Editing an antibody Fv against the TDRD12 Tudor domain

The target was the Tudor domain of human TDRD12, a putative ATP-dependent RNA helicase.

Target sequence: IVDKHMDLYATLNAEMNEYFKDSNKTTVEKVEKFGLYGLAEKTLFHRVQVLEVNQKEDAWALDDILVEFIDEGRTGLVTRDQLLHLPEHFHTLPPQAVEF

Starting heavy chain (HC) and light chain (LC), each numbered sequentially: VH: EVQLVESGGGLVQPGGSLRLSCAASGFTFRKHVMNWVRQAPGKGLEWVGEIDRFIILATTHYAESVKGRFTISRDDSKNSLYLQMNSLKTEDTAVYYCAREYRVRGGGGPTRYYLDPWGQGTTVTVSS VL: DIVMTQTPLSLSVTPGQPASISCKSSQSLVNFAGDIFLNWVLQKPGQSPQRLIYENSNRHSGVPDRFSGSGSGTDFTLKISRVEAEDVGVYYCMQLGLLVTFGQGTKLEIK

Predicted structure:
Amino acid sequence: IVDKHMDLYATLNAEMNEYFKDSNKTTVEKVEKFGLYGLAEKTLFHRVQVLEVNQKEDAWALDDILVEFIDEGRTGLVTRDQLLHLPEHFHTLPPQAVEF
Amino acid sequence: EVQLVESGGGLVQPGGSLRLSCAASGFTFRKHVMNWVRQAPGKGLEWVGEIDRFIILATTHYAESVKGRFTISRDDSKNSLYLQMNSLKTEDTAVYYCAREYRVRGGGGPTRYYLDPWGQGTTVTVSS
Amino acid sequence: DIVMTQTPLSLSVTPGQPASISCKSSQSLVNFAGDIFLNWVLQKPGQSPQRLIYENSNRHSGVPDRFSGSGSGTDFTLKISRVEAEDVGVYYCMQLGLLVTFGQGTKLEIK
């Protein structure tokens, strides 16, 4: 089960890399709680679900956004400029995080 | 003046424990991924682990050589990074550095990442 | 884990002569946007590591222009066009595209 999910995870990442490598990156202007988005992080792309939007931390950190990385099973803080519009066909694959 | 200062190194016997601290100043600590890097005597640099920036539960990652024995934590209210080292082995003898992962967003350009600053290091010696 | 392999591990160079250090990664360090996650770090004798080159070819502030980085994908090179006495130390390539990994280091000495 874990090995099969790792294969699907690798396939998902490759497909997201192919989709986003050209001009298919559309930044998100309005972030919705529980919305599903793409996220670029260094050499990887992720699917994330927004958990909280903190708009008033301080003047220069106004878009600290708490997300769940649904395929990795972790949470993290990101900025709005890291979030990308995620086309519907990427929504259909279930979360790849392994539960035991 | 961006600074990182490690402390807490010393002499410890195999199987013992030690806790290192890294005090940060001159930047917004909570917004940065932090790293521990070590260097055994006469050897090269070896990454030990990292801790992400979180409000609730910070994600950590570790080198295989220390996984299960070392724990990285942070206290953003004190601008401090910690390394708890348990079940120490002689091969853990090293100078331990903390380093900040810095992310620079250029205007319209790519995001650039590097480790800066590095602390001066604190020495851990594990011997009988 | 991305493995970083440096060659040579040691250089002995006459002042004024060039030096070249190779670094190979086990995986590409370039993402979809062309970002390159390869850094060079210098550790001078008795000192902490210090930044030298970021994103393959960009010198940090205060780094002389005799230092240049080049390469792509998995093959990277650091060049020093005219080595000076102050350049002695150990040079590390470092990737931070997927966690962090260092090369073995290249010790540069003056003849």

All structures and outcomes here were computed rather than measured, with changes in binding judged by how a model scored each variant's predicted interface.

The first variant was HC F54L in CDR-H2. The starting design had no reliable pose, so the partners of Phe54 were unknown. The edit was predicted to be harmful, and with this variant also poorly placed, no contacts explained why.

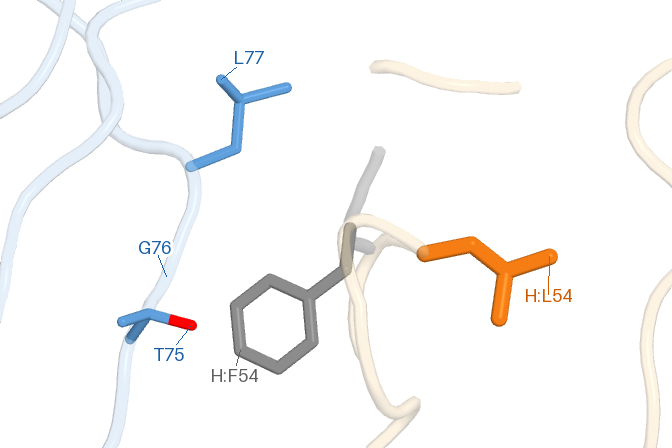
HC F54L near target Thr75, Gly76 and Leu77, with the old side chain gray, the new one orange and target residues blue. Throughout, dashed lines are the polar contacts of just the one model drawn; the discussion ignores those that don't recur across predictions.

HC K31R + HC F54L added an edit at Lys31 in CDR-H1, whose contacts were equally unknown. The pair was inferior by the score. Its pose stayed uncertain, and the arginine's own effect could not be read.

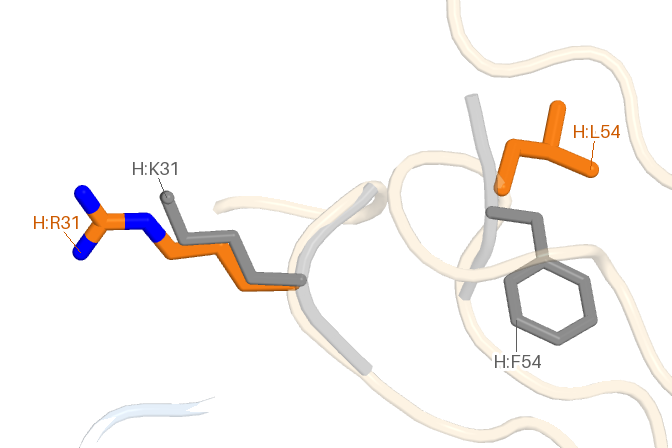
HC K31R + HC F54L, with the old binder overlaid on the new pose.

HC T111F + LC A33L enlarged two small residues in CDR-H3 and CDR-L1, neither with known partners. This was a predicted gain and became the parent sequence. A definite pose emerged, with HC Phe111 against target Asp81 and Gln82, and LC Leu33 against target Lys25. Extra nonpolar surface probably helped seat the loops, though neither edit could be credited alone.

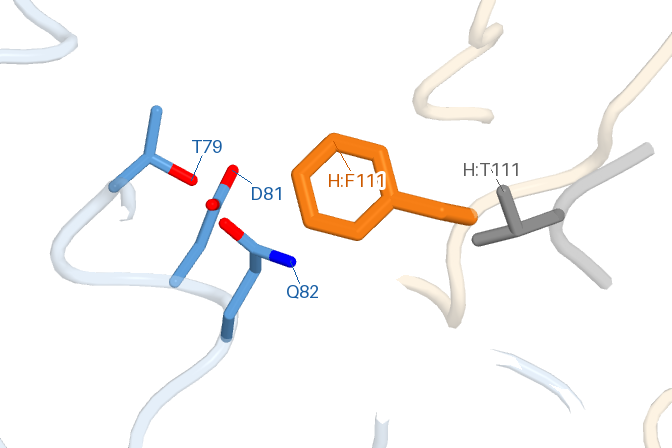
HC T111F beside target Thr79, Asp81 and Gln82.

In HC F29I + LC G97A, the old phenylalanine had no consistent target contact, while the glycine's backbone hydrogen-bonded to target Thr43. The pair was expected to hurt, and the pose became unreliable. Alanine may have disturbed those bonds, or isoleucine may have supported CDR-H1 less well.

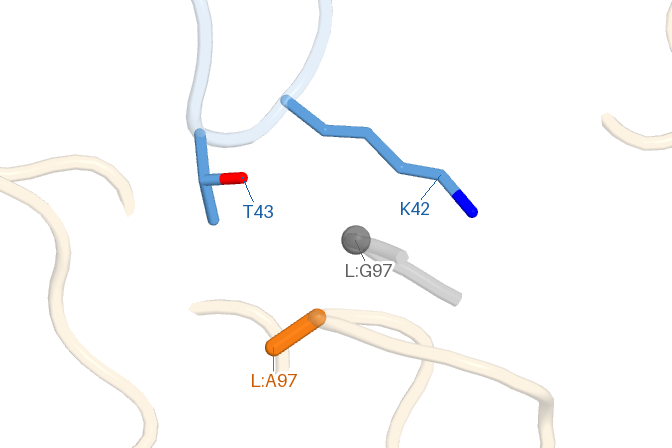
LC G97A beside target Lys42 and Thr43.

LC F32Y added a hydroxyl to a ring that nestled among target Phe20, Ala40, Phe45 and Leu84, while the residue's backbone bonded to target Lys25. The result was a predicted loss, with no dependable pose. A polar group plausibly fitted that greasy patch poorly.

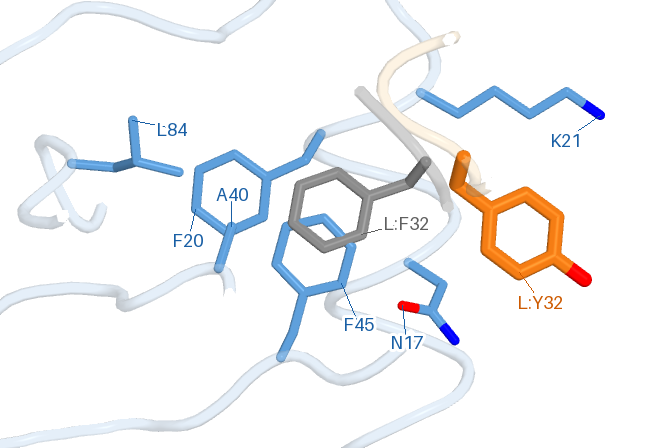
LC F32Y among target Phe20, Ala40, Phe45 and Leu84.

LC F32W + LC G97Q enlarged both that ring and the glycine bonded to target Thr43. The variant was predicted to destabilize the complex and could not be placed with confidence. Crowding at either site was a possible cause.

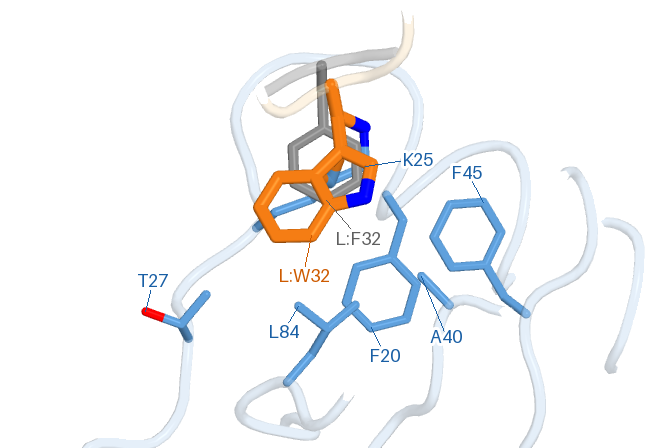
LC F32W near target Phe20, Ala40 and Phe45, with the old binder overlaid on the new pose.

LC F32H + LC L96R changed the same ring along with Leu96, whose backbone bonded to target Lys42. It was predicted to be harmful, again without a clear pose. Histidine is more polar than phenylalanine, and arginine brought positive charge near a lysine, so either could have been responsible.

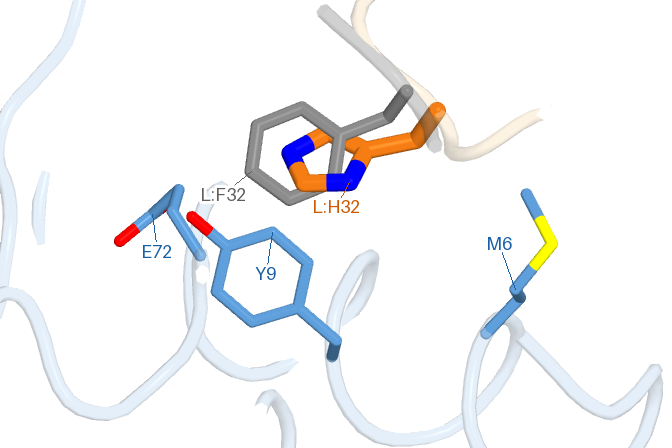
LC F32H with target Met6, Tyr9 and Glu72, the old binder overlaid on the new pose.

HC R53P replaced an arginine that hydrogen-bonded to the backbone of target Leu77. It was about level by the score and was not kept. The pose became uncertain, however, so this was weak evidence that the arginine was dispensable.

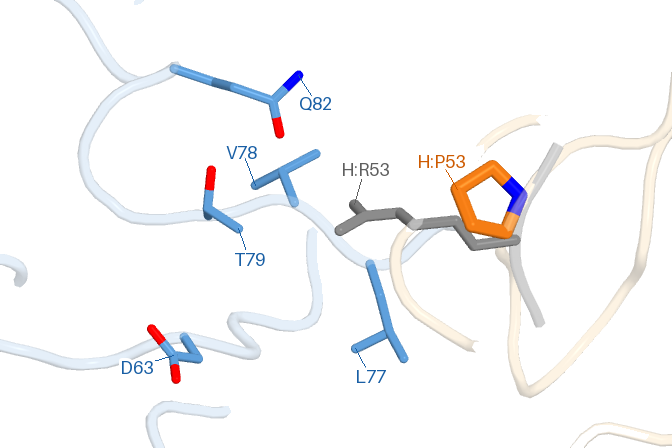
HC R53P near target Leu77, Val78 and Thr79.

HC L57P changed a CDR-H2 leucine with no lasting target contact. It gave a large predicted gain and joined the parent sequence. The pose shifted, and Pro57 lay against target Arg74 and bonded to it through its backbone. HC Arg53 gained a salt bridge to target Glu41, and HC Arg30 reached target Asp64 and Leu77, although HC Arg105 lost its salt bridge to target Asp81. Proline restricts the backbone and may have held the loop in a shape matching the target strand.

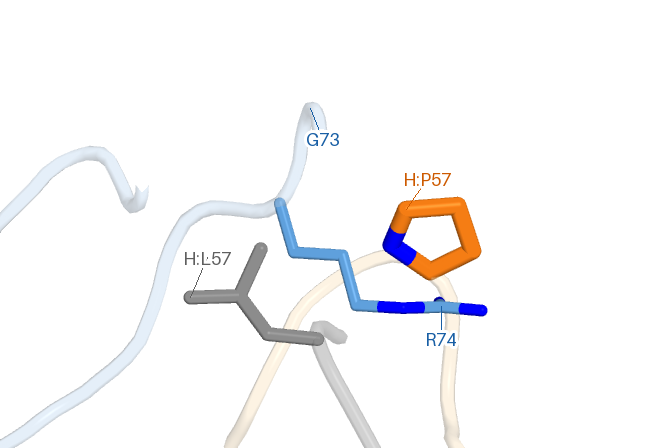
HC L57P by target Gly73 and Arg74, with the old binder overlaid on the new pose.

HC F54L was then tried on this parent sequence, where Phe54 rested on target Leu77 and shared a backbone hydrogen bond with it. The predicted loss was large, and no reliable pose remained. Leucine can make the same backbone bond, so the ring's broad surface probably mattered, consistent with the earlier F54L result.

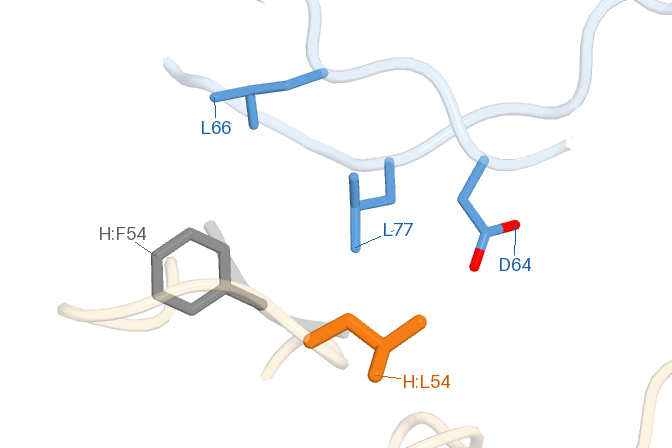
HC F54L near target Asp64, Leu66 and Leu77.

HC I55F + HC G108Y altered an isoleucine tucked against target Phe69, Arg74 and Gly76, and a glycine without a regular partner. The pair was expected to hurt. Phe55 touched target Phe69, Glu72 and Arg74, while Tyr108 found no steady hold. The binder moved, and HC Arg53 lost its bonds to target Glu41 and Leu77, perhaps because the bulkier residue 55 displaced CDR-H2.

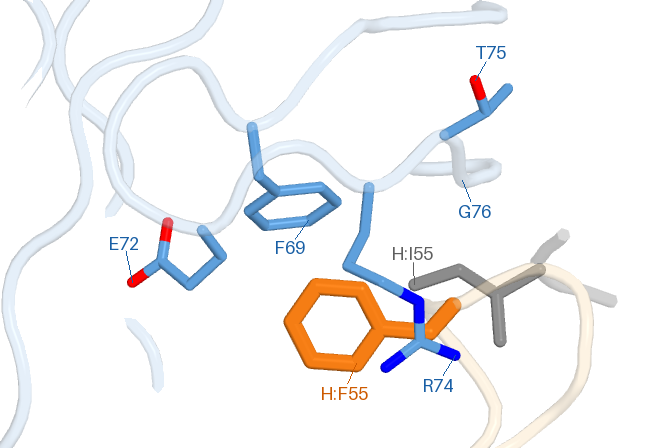
HC I55F among target Phe69, Glu72, Arg74 and Gly76.

In HC I56N + LC L99W, the isoleucine had paired backbone to backbone with target Thr75, and the leucine had no persistent contact. This variant was inferior by the score. Asn56 kept the bond and Trp99 gained no partner, but HC Phe54 lost its bond to target Leu77 and HC Ile55 left target Phe69. Asparagine favors extended strands less than isoleucine does, a possible cause that the paired edits left unproven.

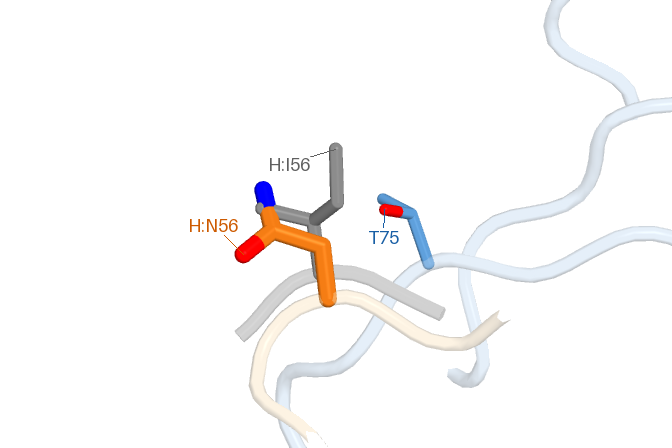
HC I56N beside target Thr75.

HC P57D put an acid in place of the proline lying on target Arg74. It was predicted to destabilize the complex. Asp57 formed no salt bridge or other stable contact, the pose shifted, and the CDR-H2 bonds from Arg53 to target Glu41 and from Phe54 to target Leu77 disappeared. Loop shape apparently mattered more here than an opposite charge.

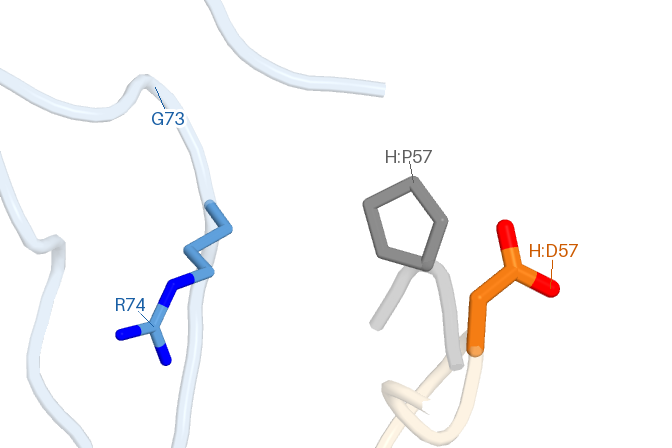
HC P57D by target Gly73 and Arg74.

HC Y113D + LC F32N replaced a tyrosine that lay on target Lys42 and bonded to its backbone, and a phenylalanine that by now touched target Asn17. The pair was predicted to be very harmful, leaving no trustworthy pose. Lost aromatic packing was a likely reason, with each edit's share unknown.

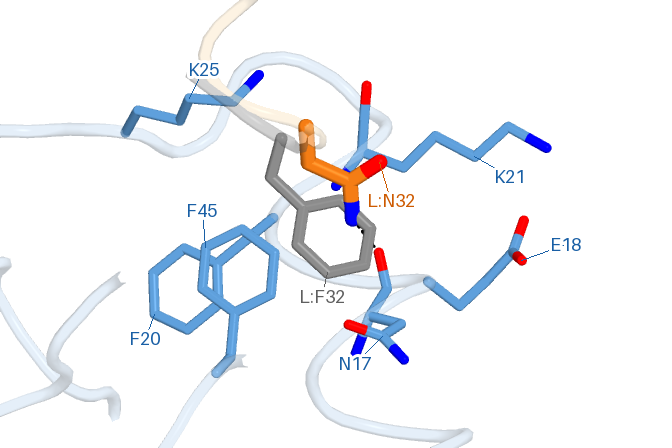
LC F32N near target Asn17, Phe20 and Lys21, with the old binder overlaid on the new pose.

HC K31R alone changed a lysine that packed against target Asp64, formed a salt bridge with it and bonded to the backbone of target Leu62. It was slightly superior by the score and was carried forward. Arg31 kept only the salt bridge. Elsewhere, LC Phe32 gained target Thr43 and Leu44, while HC Arg103 lost a salt bridge to target Asp81. This mixed exchange did not clearly explain the small gain.

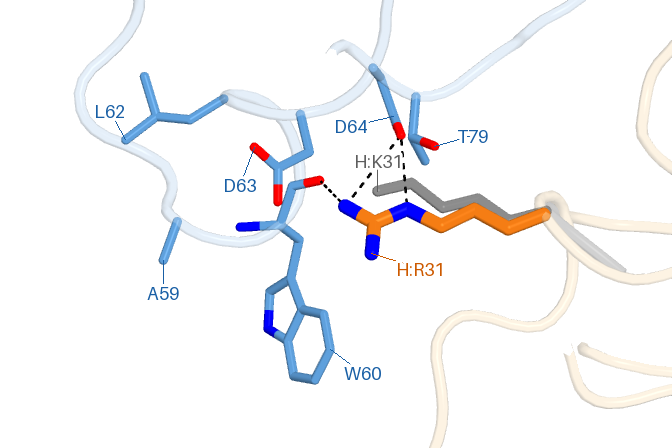
HC K31R near target Trp60, Leu62 and Asp64.

LC G97A revisited a glycine that now only grazed target Lys42 and Thr43. It was predicted to be harmless but was not adopted. Alanine brushed the same residues, suggesting room for a methyl group. Because the pose had changed, this did not prove HC F29I caused the earlier paired loss.

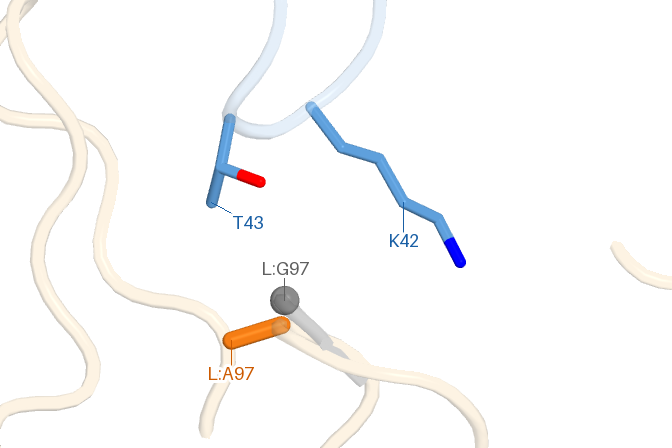
LC G97A next to target Lys42 and Thr43.

HC G108Y changed the CDR-H3 glycine that still lacked a steady partner. The predicted effect was neutral, and the parent sequence stayed. Tyr108 reached target Thr27, apparently to little benefit. This pointed to HC I55F as the likelier problem when the two had been combined.

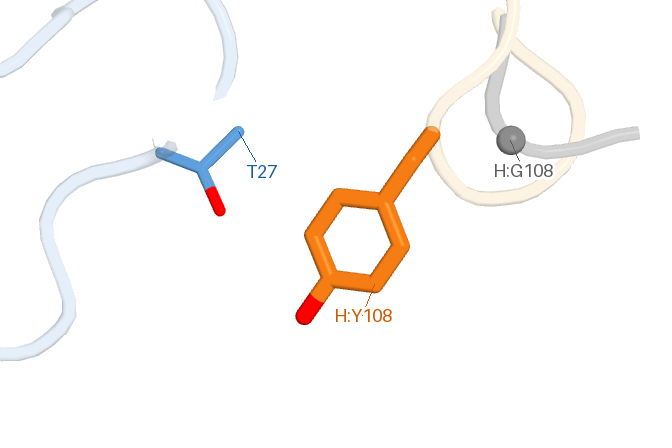
HC G108Y beside target Thr27.

HC R53L removed the arginine that bridged to target Glu41 and bonded to the backbone of target Leu77. It was expected to hurt badly. Leu53 only skimmed target Gly76 and Leu77, HC Phe54 lost its hold on Leu77, and HC Asp52 ended up near the like charge of target Glu41. The salt bridge had appeared only after HC L57P, which may explain why replacing this arginine had cost little before.

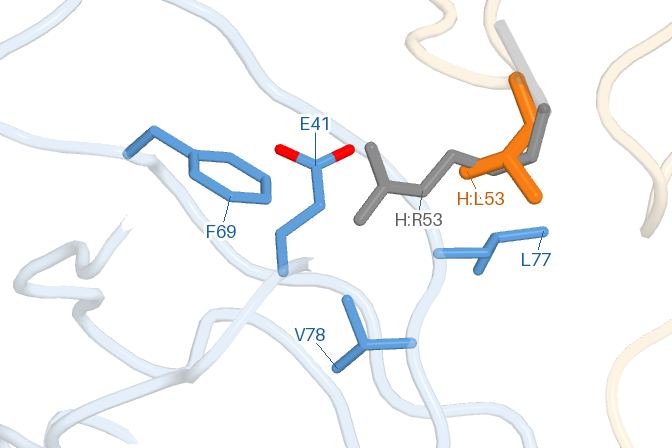
HC R53L near target Glu41, Phe69 and Leu77.

The best design overall carried HC K31R + HC L57P + HC T111F + LC A33L. It was far superior to the start by the score, although its predicted interface was only moderately confident.

Final sequence: VH: EVQLVESGGGLVQPGGSLRLSCAASGFTFRRHVMNWVRQAPGKGLEWVGEIDRFIIPATTHYAESVKGRFTISRDDSKNSLYLQMNSLKTEDTAVYYCAREYRVRGGGGPFRYYLDPWGQGTTVTVSS VL: DIVMTQTPLSLSVTPGQPASISCKSSQSLVNFLGDIFLNWVLQKPGQSPQRLIYENSNRHSGVPDRFSGSGSGTDFTLKISRVEAEDVGVYYCMQLGLLVTFGQGTKLEIK

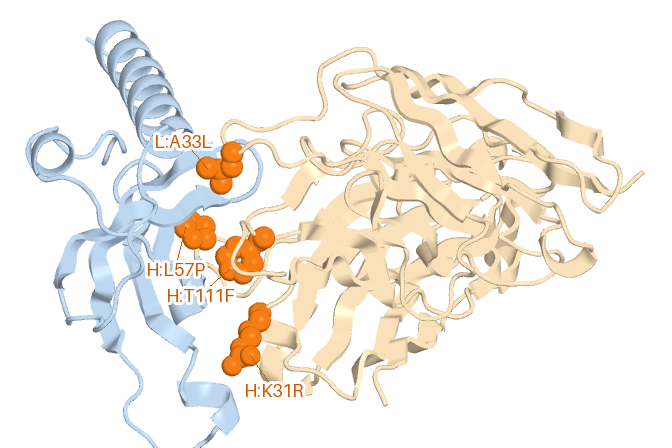
The final complex, with the target pale blue, the binder pale orange and side chains that differ from the start as orange spheres.

The predictions chiefly favored a CDR-H2 laid along the target strand from Arg74 to Leu77. On the HC, that meant arginine at 53 for target Glu41, an aromatic ring at 54 for target Leu77, branched isoleucines at 55 and probably 56, and proline at 57 against target Arg74. Arginines at HC 30 and 31 complemented target Asp64.

Around that core, the favored design had sizeable hydrophobic residues at HC 111, against target Asp81 and Gln82, and at LC 33, against target Lys25. It enclosed target Lys42 with the acid of HC Glu101 and the rings of HC Tyr113 and LC Phe37. Phenylalanine was preferred at LC 32, although only tyrosine was compared with it in isolation. The predictions argued against leucine at HC 53 or 54, aspartate at HC 57 and probably extra bulk at HC 55, and offered no reward for enlarging HC Gly108 or LC Gly97.